The target was a bacterial protein containing a cold-shock domain (CSD). Its binding site combined a largely hydrophobic helical stretch near the N terminus with neighboring strands and loops that carried methionines and several charged side chains.

The target sequence was: MVNNYLINSLNFTALLIFYIFTMKGTVKFFNESKGYGFITNDDTGKDIFVHATGLNGEVLEEGDQVEFIEEEGRKGMVAAQVRVVHD

The starting design, a 94-residue minibinder, was: SIESLLTKESFSKEDIEIIIKGLEEKIEAIEEALDNYGVSEEIKKMIMRPFRTNLKMAKNGDLSPKAYRKLAALLLQPSKEIADLYVEMIKANQ

A model of the two together, with the target as the first chain:
Amino acid sequence: MVNNYLINSLNFTALLIFYIFTMKGTVKFFNESKGYGFITNDDTGKDIFVHATGLNGEVLEEGDQVEFIEEEGRKGMVAAQVRVVHD
Amino acid sequence: SIESLLTKESFSKEDIEIIIKGLEEKIEAIEEALDNYGVSEEIKKMIMRPFRTNLKMAKNGDLSPKAYRKLAALLLQPSKEIADLYVEMIKANQ
């Protein structure tokens, strides 16, 4: 009972942090044999590089709606933690 | 004020500097709280990576107005509550 306020506050905080860092995009293309592609960030219109290691097992197809985070990689910004949105 | 930034559609250089300064202070406060929990340096660096990435993007002018509004919302969230969240996530993954 006493901990319900802490649990509810942490749930709200988790949703807020997830929202803050998560971006939405559309898969421009993904080359499965080469293991890379590009996602268009829907908010900025900029294309972001994605490698197969950032997919966590997701399969990307052109036009897929995705959620992701941007991270700094060795060659610039990359998409990571990519998840296909299924509606 | 930070609250006023939540609904802005364009951000001046001064608005962006407020966000940058606030984010620098937020990172320091969260890291201190994680240290008090005894979180390892390796895990702390992993947790703080998206915060530092967004700080770098803000400094470079690489963020959209929507992203700046999201960072303003982050600045209003108490640093201890953010640290508590990550500690609970660490415990849940053990």

All structures and binding outcomes described here were predicted, with no affinity measurements behind them. Each round mutated the template, meaning the best design so far, and was judged against it.

Round 1 made L85→T in binder helix 5, where leucine lay against target T13 and A14. Predicted affinity rose, and the variant became the template. Threonine kept both neighbors and added target I17, while binder Y86 reached I17 and binder R49 formed a salt bridge with target E71. The smaller side chain may have let the helix settle more closely.

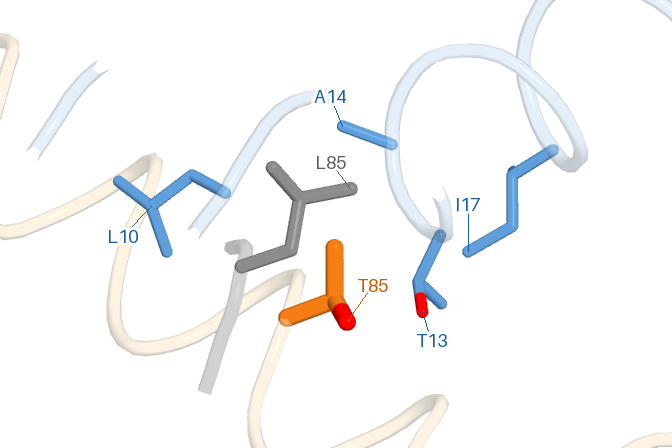
L85→T is shown with the old side chain in gray, the new one in orange, and target L10, T13, A14 and I17 in blue. Only one of the repeated predictions is pictured each time, with dashes for its possible hydrogen bonds; the discussion ignores those that don't recur across predictions.

Round 2 combined R49→N and T53→A in helix 3. The arginine had paired with target E71, and the threonine had touched E71 and M77. The pair was computed to be favorable and was carried forward. N49 stayed against E71 but exchanged the salt bridge for a hydrogen bond to the target's E72 backbone, while A53 retained threonine's partners. A closer fit to the strand was plausible, although neither mutation could be credited alone.

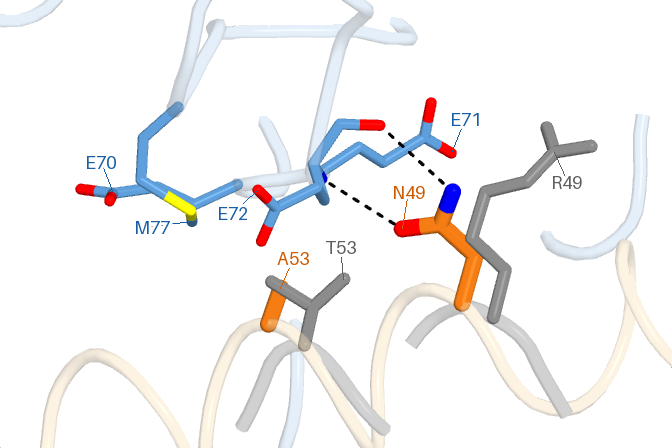
R49→N and T53→A are shown with target E70, E71, E72 and M77.

Round 3 paired A53→N with K70→L in helix 4. A53 had rested on target E71 and M77; K70 had lain along target Y19 and I20 and hydrogen-bonded to the backbone of Y19 and T22. Predicted affinity fell sharply, and the template was kept. The complex could not be modelled reliably, so lost lysine bonds and crowding at position 53 were only possible explanations.

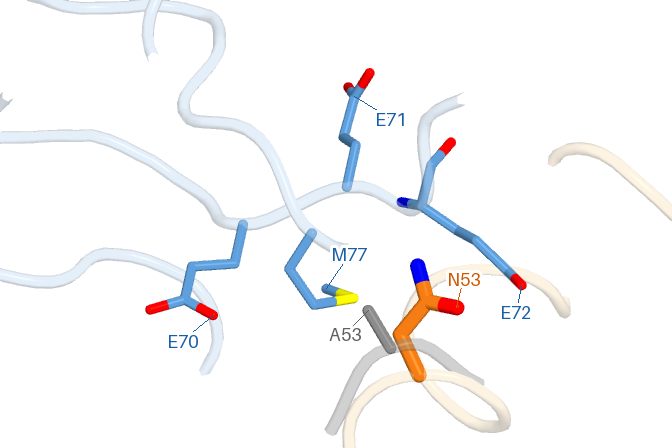
A53→N is shown with target E70, E71, E72 and M77.

Round 4 introduced A73→L in helix 4, where alanine only grazed target I20. The variant outperformed the template in silico and replaced it. Leucine reached target L16, probably covering hydrophobic surface that a methyl group had left exposed.

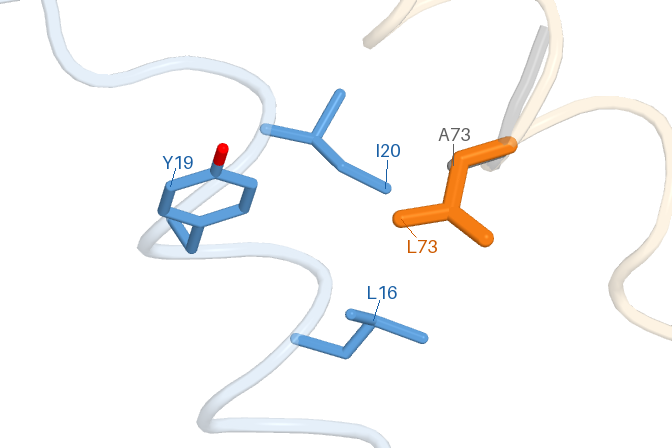
A73→L is shown with target L16, Y19 and I20.

Round 5 tested E81→T in helix 5, at a glutamate in marginal contact with target T13. Predicted affinity was essentially unchanged, and E81 stayed. Threonine sat more fully against T13, but this small contact apparently added little.

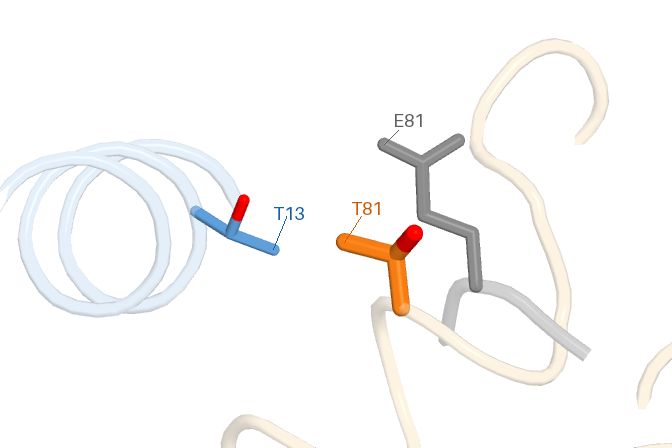
E81→T is shown with target T13.

Round 6 made N49→Y, replacing the asparagine that touched target E71 and bonded to the E72 backbone. The mutation was computed to be strongly unfavorable and was dropped. Tyrosine only brushed target E72 and M77, the hydrogen bond was gone, and binder A53 lost M77. The rigid ring may have displaced helix 3 from the strands.

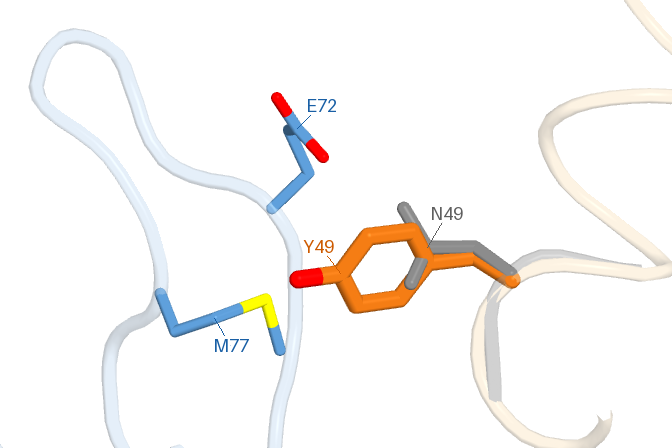
N49→Y is shown with target E72 and M77, with the old binder laid onto the new pose.

Round 7 returned to the glutamate skirting target T13, with E81→Q. The variant performed comparably in silico and was not adopted. Glutamine hydrogen-bonded to T13, a bond that perhaps did little more than replace one to water.

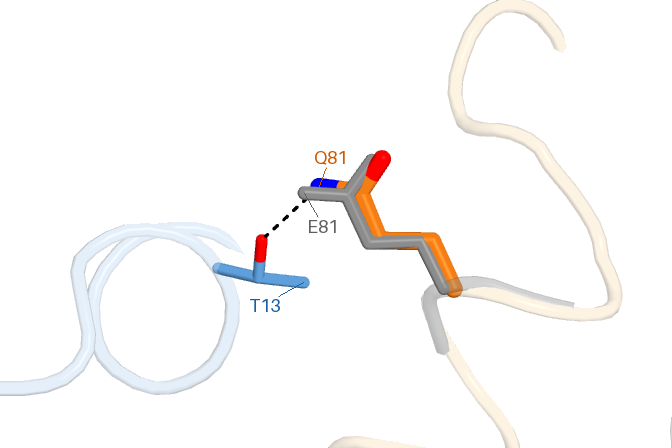
E81→Q is shown with target T13.

Round 8 placed L74→Y in helix 4, where leucine nestled against target I20 and F21. Predicted affinity fell steeply, so leucine remained. Tyrosine held I20 but lost F21, suggesting that its larger, polar-tipped ring fitted this hydrophobic patch poorly.

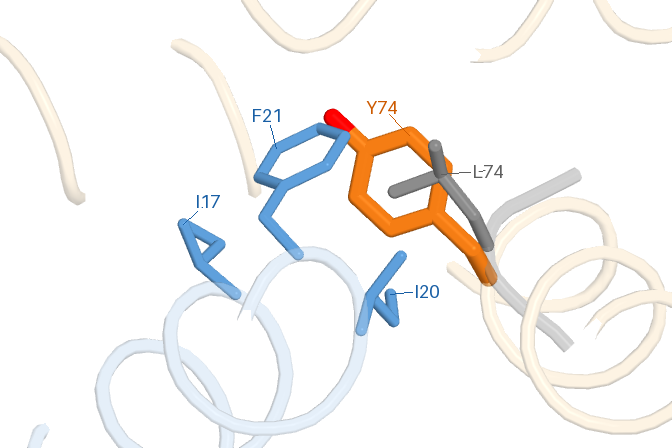
L74→Y is shown with target I17, I20 and F21.

Round 9 made Y86→R in helix 5, at a tyrosine that leaned on target I17. The variant underperformed in silico and was set aside. Arginine also touched I17, so the contacts did not explain the loss, though a charge may have been costly in these nonpolar surroundings.

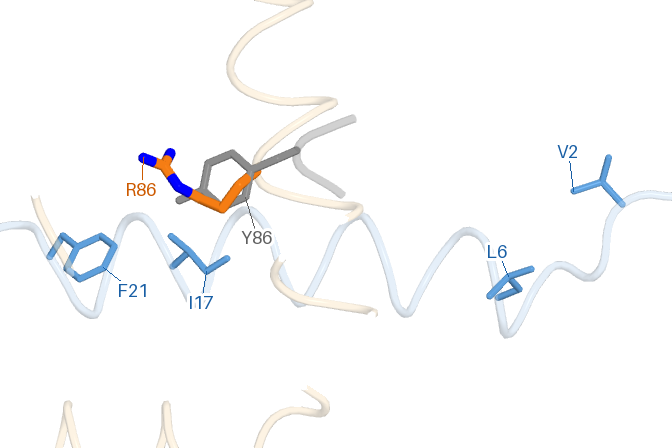
Y86→R is shown with target V2, L6, I17 and F21.

Round 10 combined F51→E and N54→M, at helix 3 positions that both contacted target F21. The pair was computed to be highly unfavorable and was discarded. No dependable binding arrangement emerged. Placing a carboxylate beside the target's aromatic ring was a likely cause, but its effect was not separated from that of the methionine.

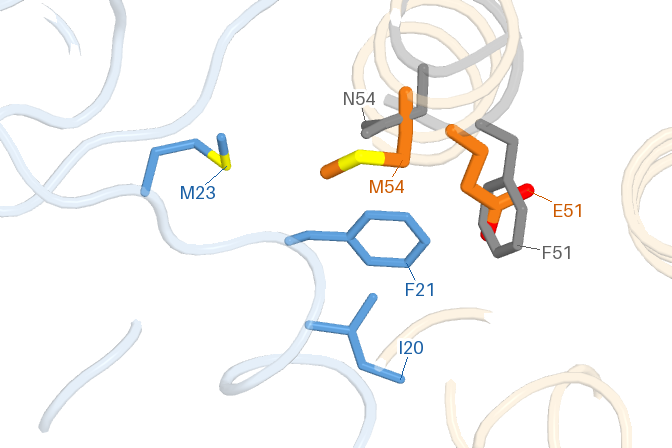
F51→E and N54→M are shown with target I20, F21 and M23.

Round 11 tried D62→E in a binder loop, where aspartate formed a salt bridge with target K46. The change was computed to be neutral, and D62 was retained. Glutamate touched K46 without the bridge, while binder N49 gained contact with target E72. Either the bridge mattered little or the changes offset each other.

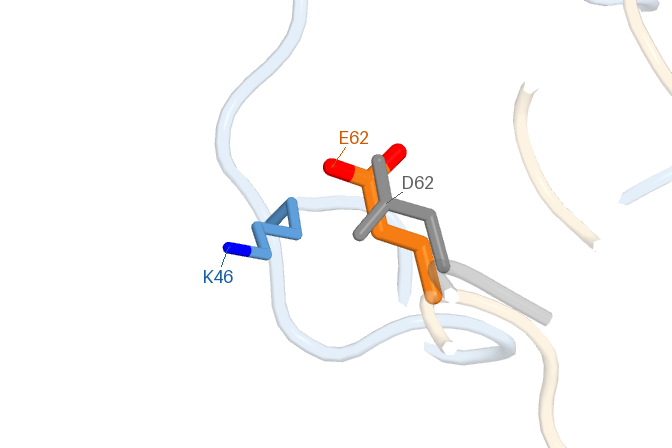
D62→E is shown with target K46.

Round 12 introduced N49→A, removing the amide from the residue that met target E71 and bonded to the E72 backbone. Predicted affinity rose, and this variant became the template. Alanine kept the E71 contact and bonded to E72 from main chain to main chain. Binder P50, A53 and K56 gained contacts with target E71, E70 and M77, respectively, consistent with helix 3 seating more snugly.

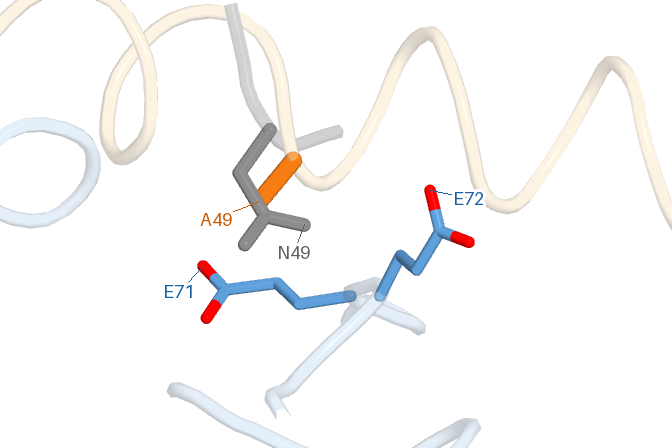
N49→A is shown with target E71 and E72.

Round 13 tested Y86→V. In the current template, the tyrosine hydrogen-bonded to target N3 and rested against L6. The mutation was computed to be unfavorable and was not kept. Valine made no consistent contact with the target, presumably because it was too short to span the gap.

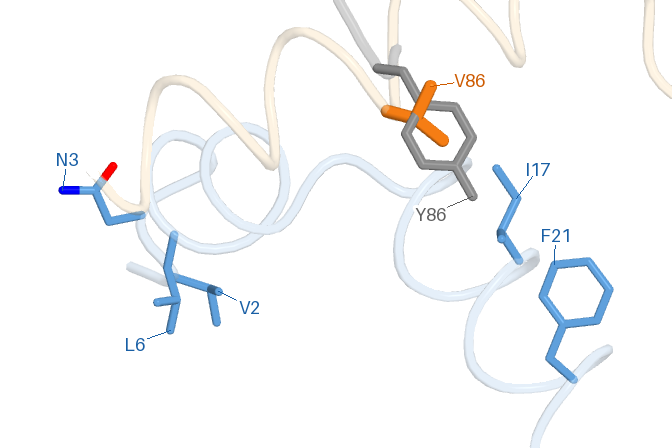
Y86→V is shown with target V2, N3, L6, I17 and F21.

Round 14 made P50→V in helix 3, where proline touched target N3, F21 and E71. Predicted affinity held about level, leaving the template unchanged. Valine kept F21 and exchanged the other partners for target I69, while binder S64 gained a main-chain hydrogen bond with target D43. These gains and losses appeared to balance.

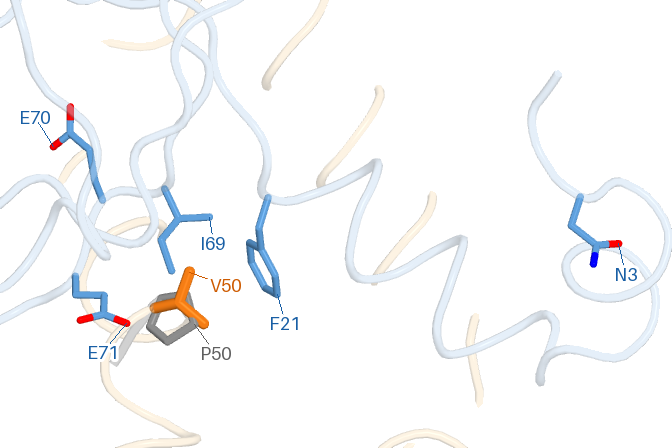
P50→V is shown with target N3, F21, I69, E70 and E71.

Round 15 joined A49→R with K56→L in helix 3. A49 had contacted target E71 and the E72 backbone, and K56 had lain against target M77. The variant roughly matched the template in silico and was not adopted. All these contacts persisted, and binder E88 gained a hydrogen bond to target N11. Leucine plausibly stood in for the nonpolar stem of lysine.

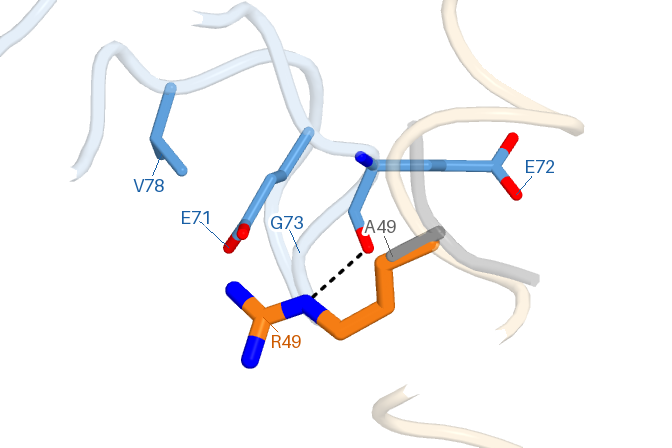
A49→R is shown with target E71, E72, G73 and V78.

Round 16 examined K70→L alone, at the lysine that lay along target Y19 and I20 and bonded to the backbone of Y19 and T22. The variant underperformed by a wide margin in silico, and lysine stayed. Leucine preserved the nonpolar contacts but could not supply the hydrogen bonds. Binder A49 also lost its bond to target E72, and P50 and A53 lost target E71 and E70, respectively. The lysine thus seemed to position the wider interface, and its removal may have sufficed to explain round 3.

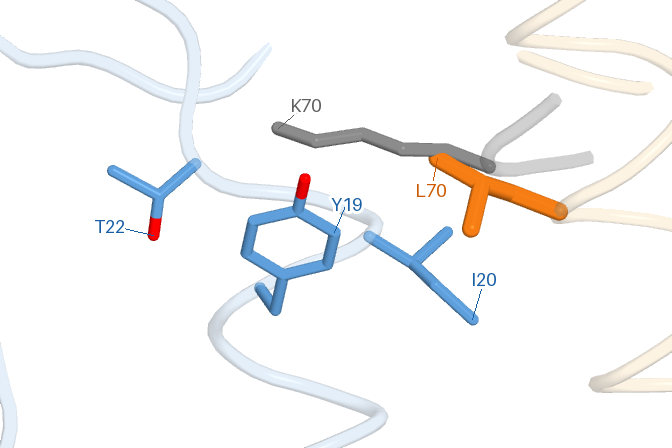
K70→L is shown with target Y19, I20 and T22.

Round 17 made A49→R alone, at the alanine adjoining target E71 and bonded to E72. Predicted affinity scarcely moved, and alanine was retained. Arginine kept both the E71 contact and the main-chain bond, suggesting that a long, flexible side chain was tolerated provided the backbone stayed in place.

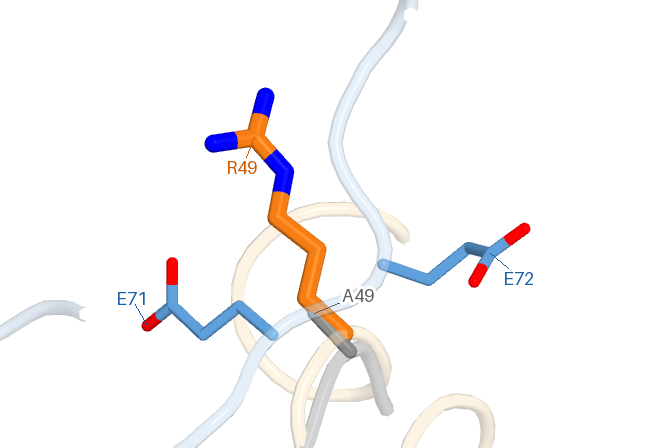
A49→R is shown with target E71 and E72.

The best design overall was the template from round 12, which carried R49→A, T53→A, A73→L and L85→T relative to the start. It far outperformed the starting design in silico, and its interface was predicted with confidence.

Its sequence was: SIESLLTKESFSKEDIEIIIKGLEEKIEAIEEALDNYGVSEEIKKMIMAPFRANLKMAKNGDLSPKAYRKLALLLLQPSKEIADTYVEMIKANQ

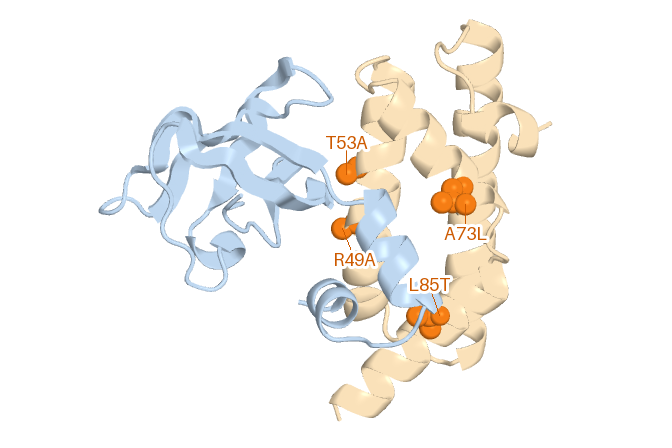
The whole final complex is shown with the target in pale blue, the binder in pale orange, and side chains that differ from the start as orange spheres.

Taken together, the predictions favored a binder that covered the target's hydrophobic helix with well-fitted nonpolar side chains: leucine at 73 against target L16 and I20, and leucine at 74 against I20 and F21. Binder F51 and N54 also met F21, although they were tested only together. In helix 5, threonine was preferred to leucine at 85, and tyrosine at 86 offered both reach and a hydrogen-bonding group toward target L6 and N3.

The polar contacts that appeared to matter most were made to the target's backbone. The predictions favored lysine at 70, bonded to target Y19 and T22, and alanine or arginine at 49, with the main chain bonded to target E72 and binder A53 lying close against the strands. Positions 50, 56, 62 and 81 tolerated the substitutions tried, without a computed gain. The predictions argued against tyrosine at 49 or 74, leucine at 70, arginine or valine at 86, and glutamate at 51 combined with methionine at 54.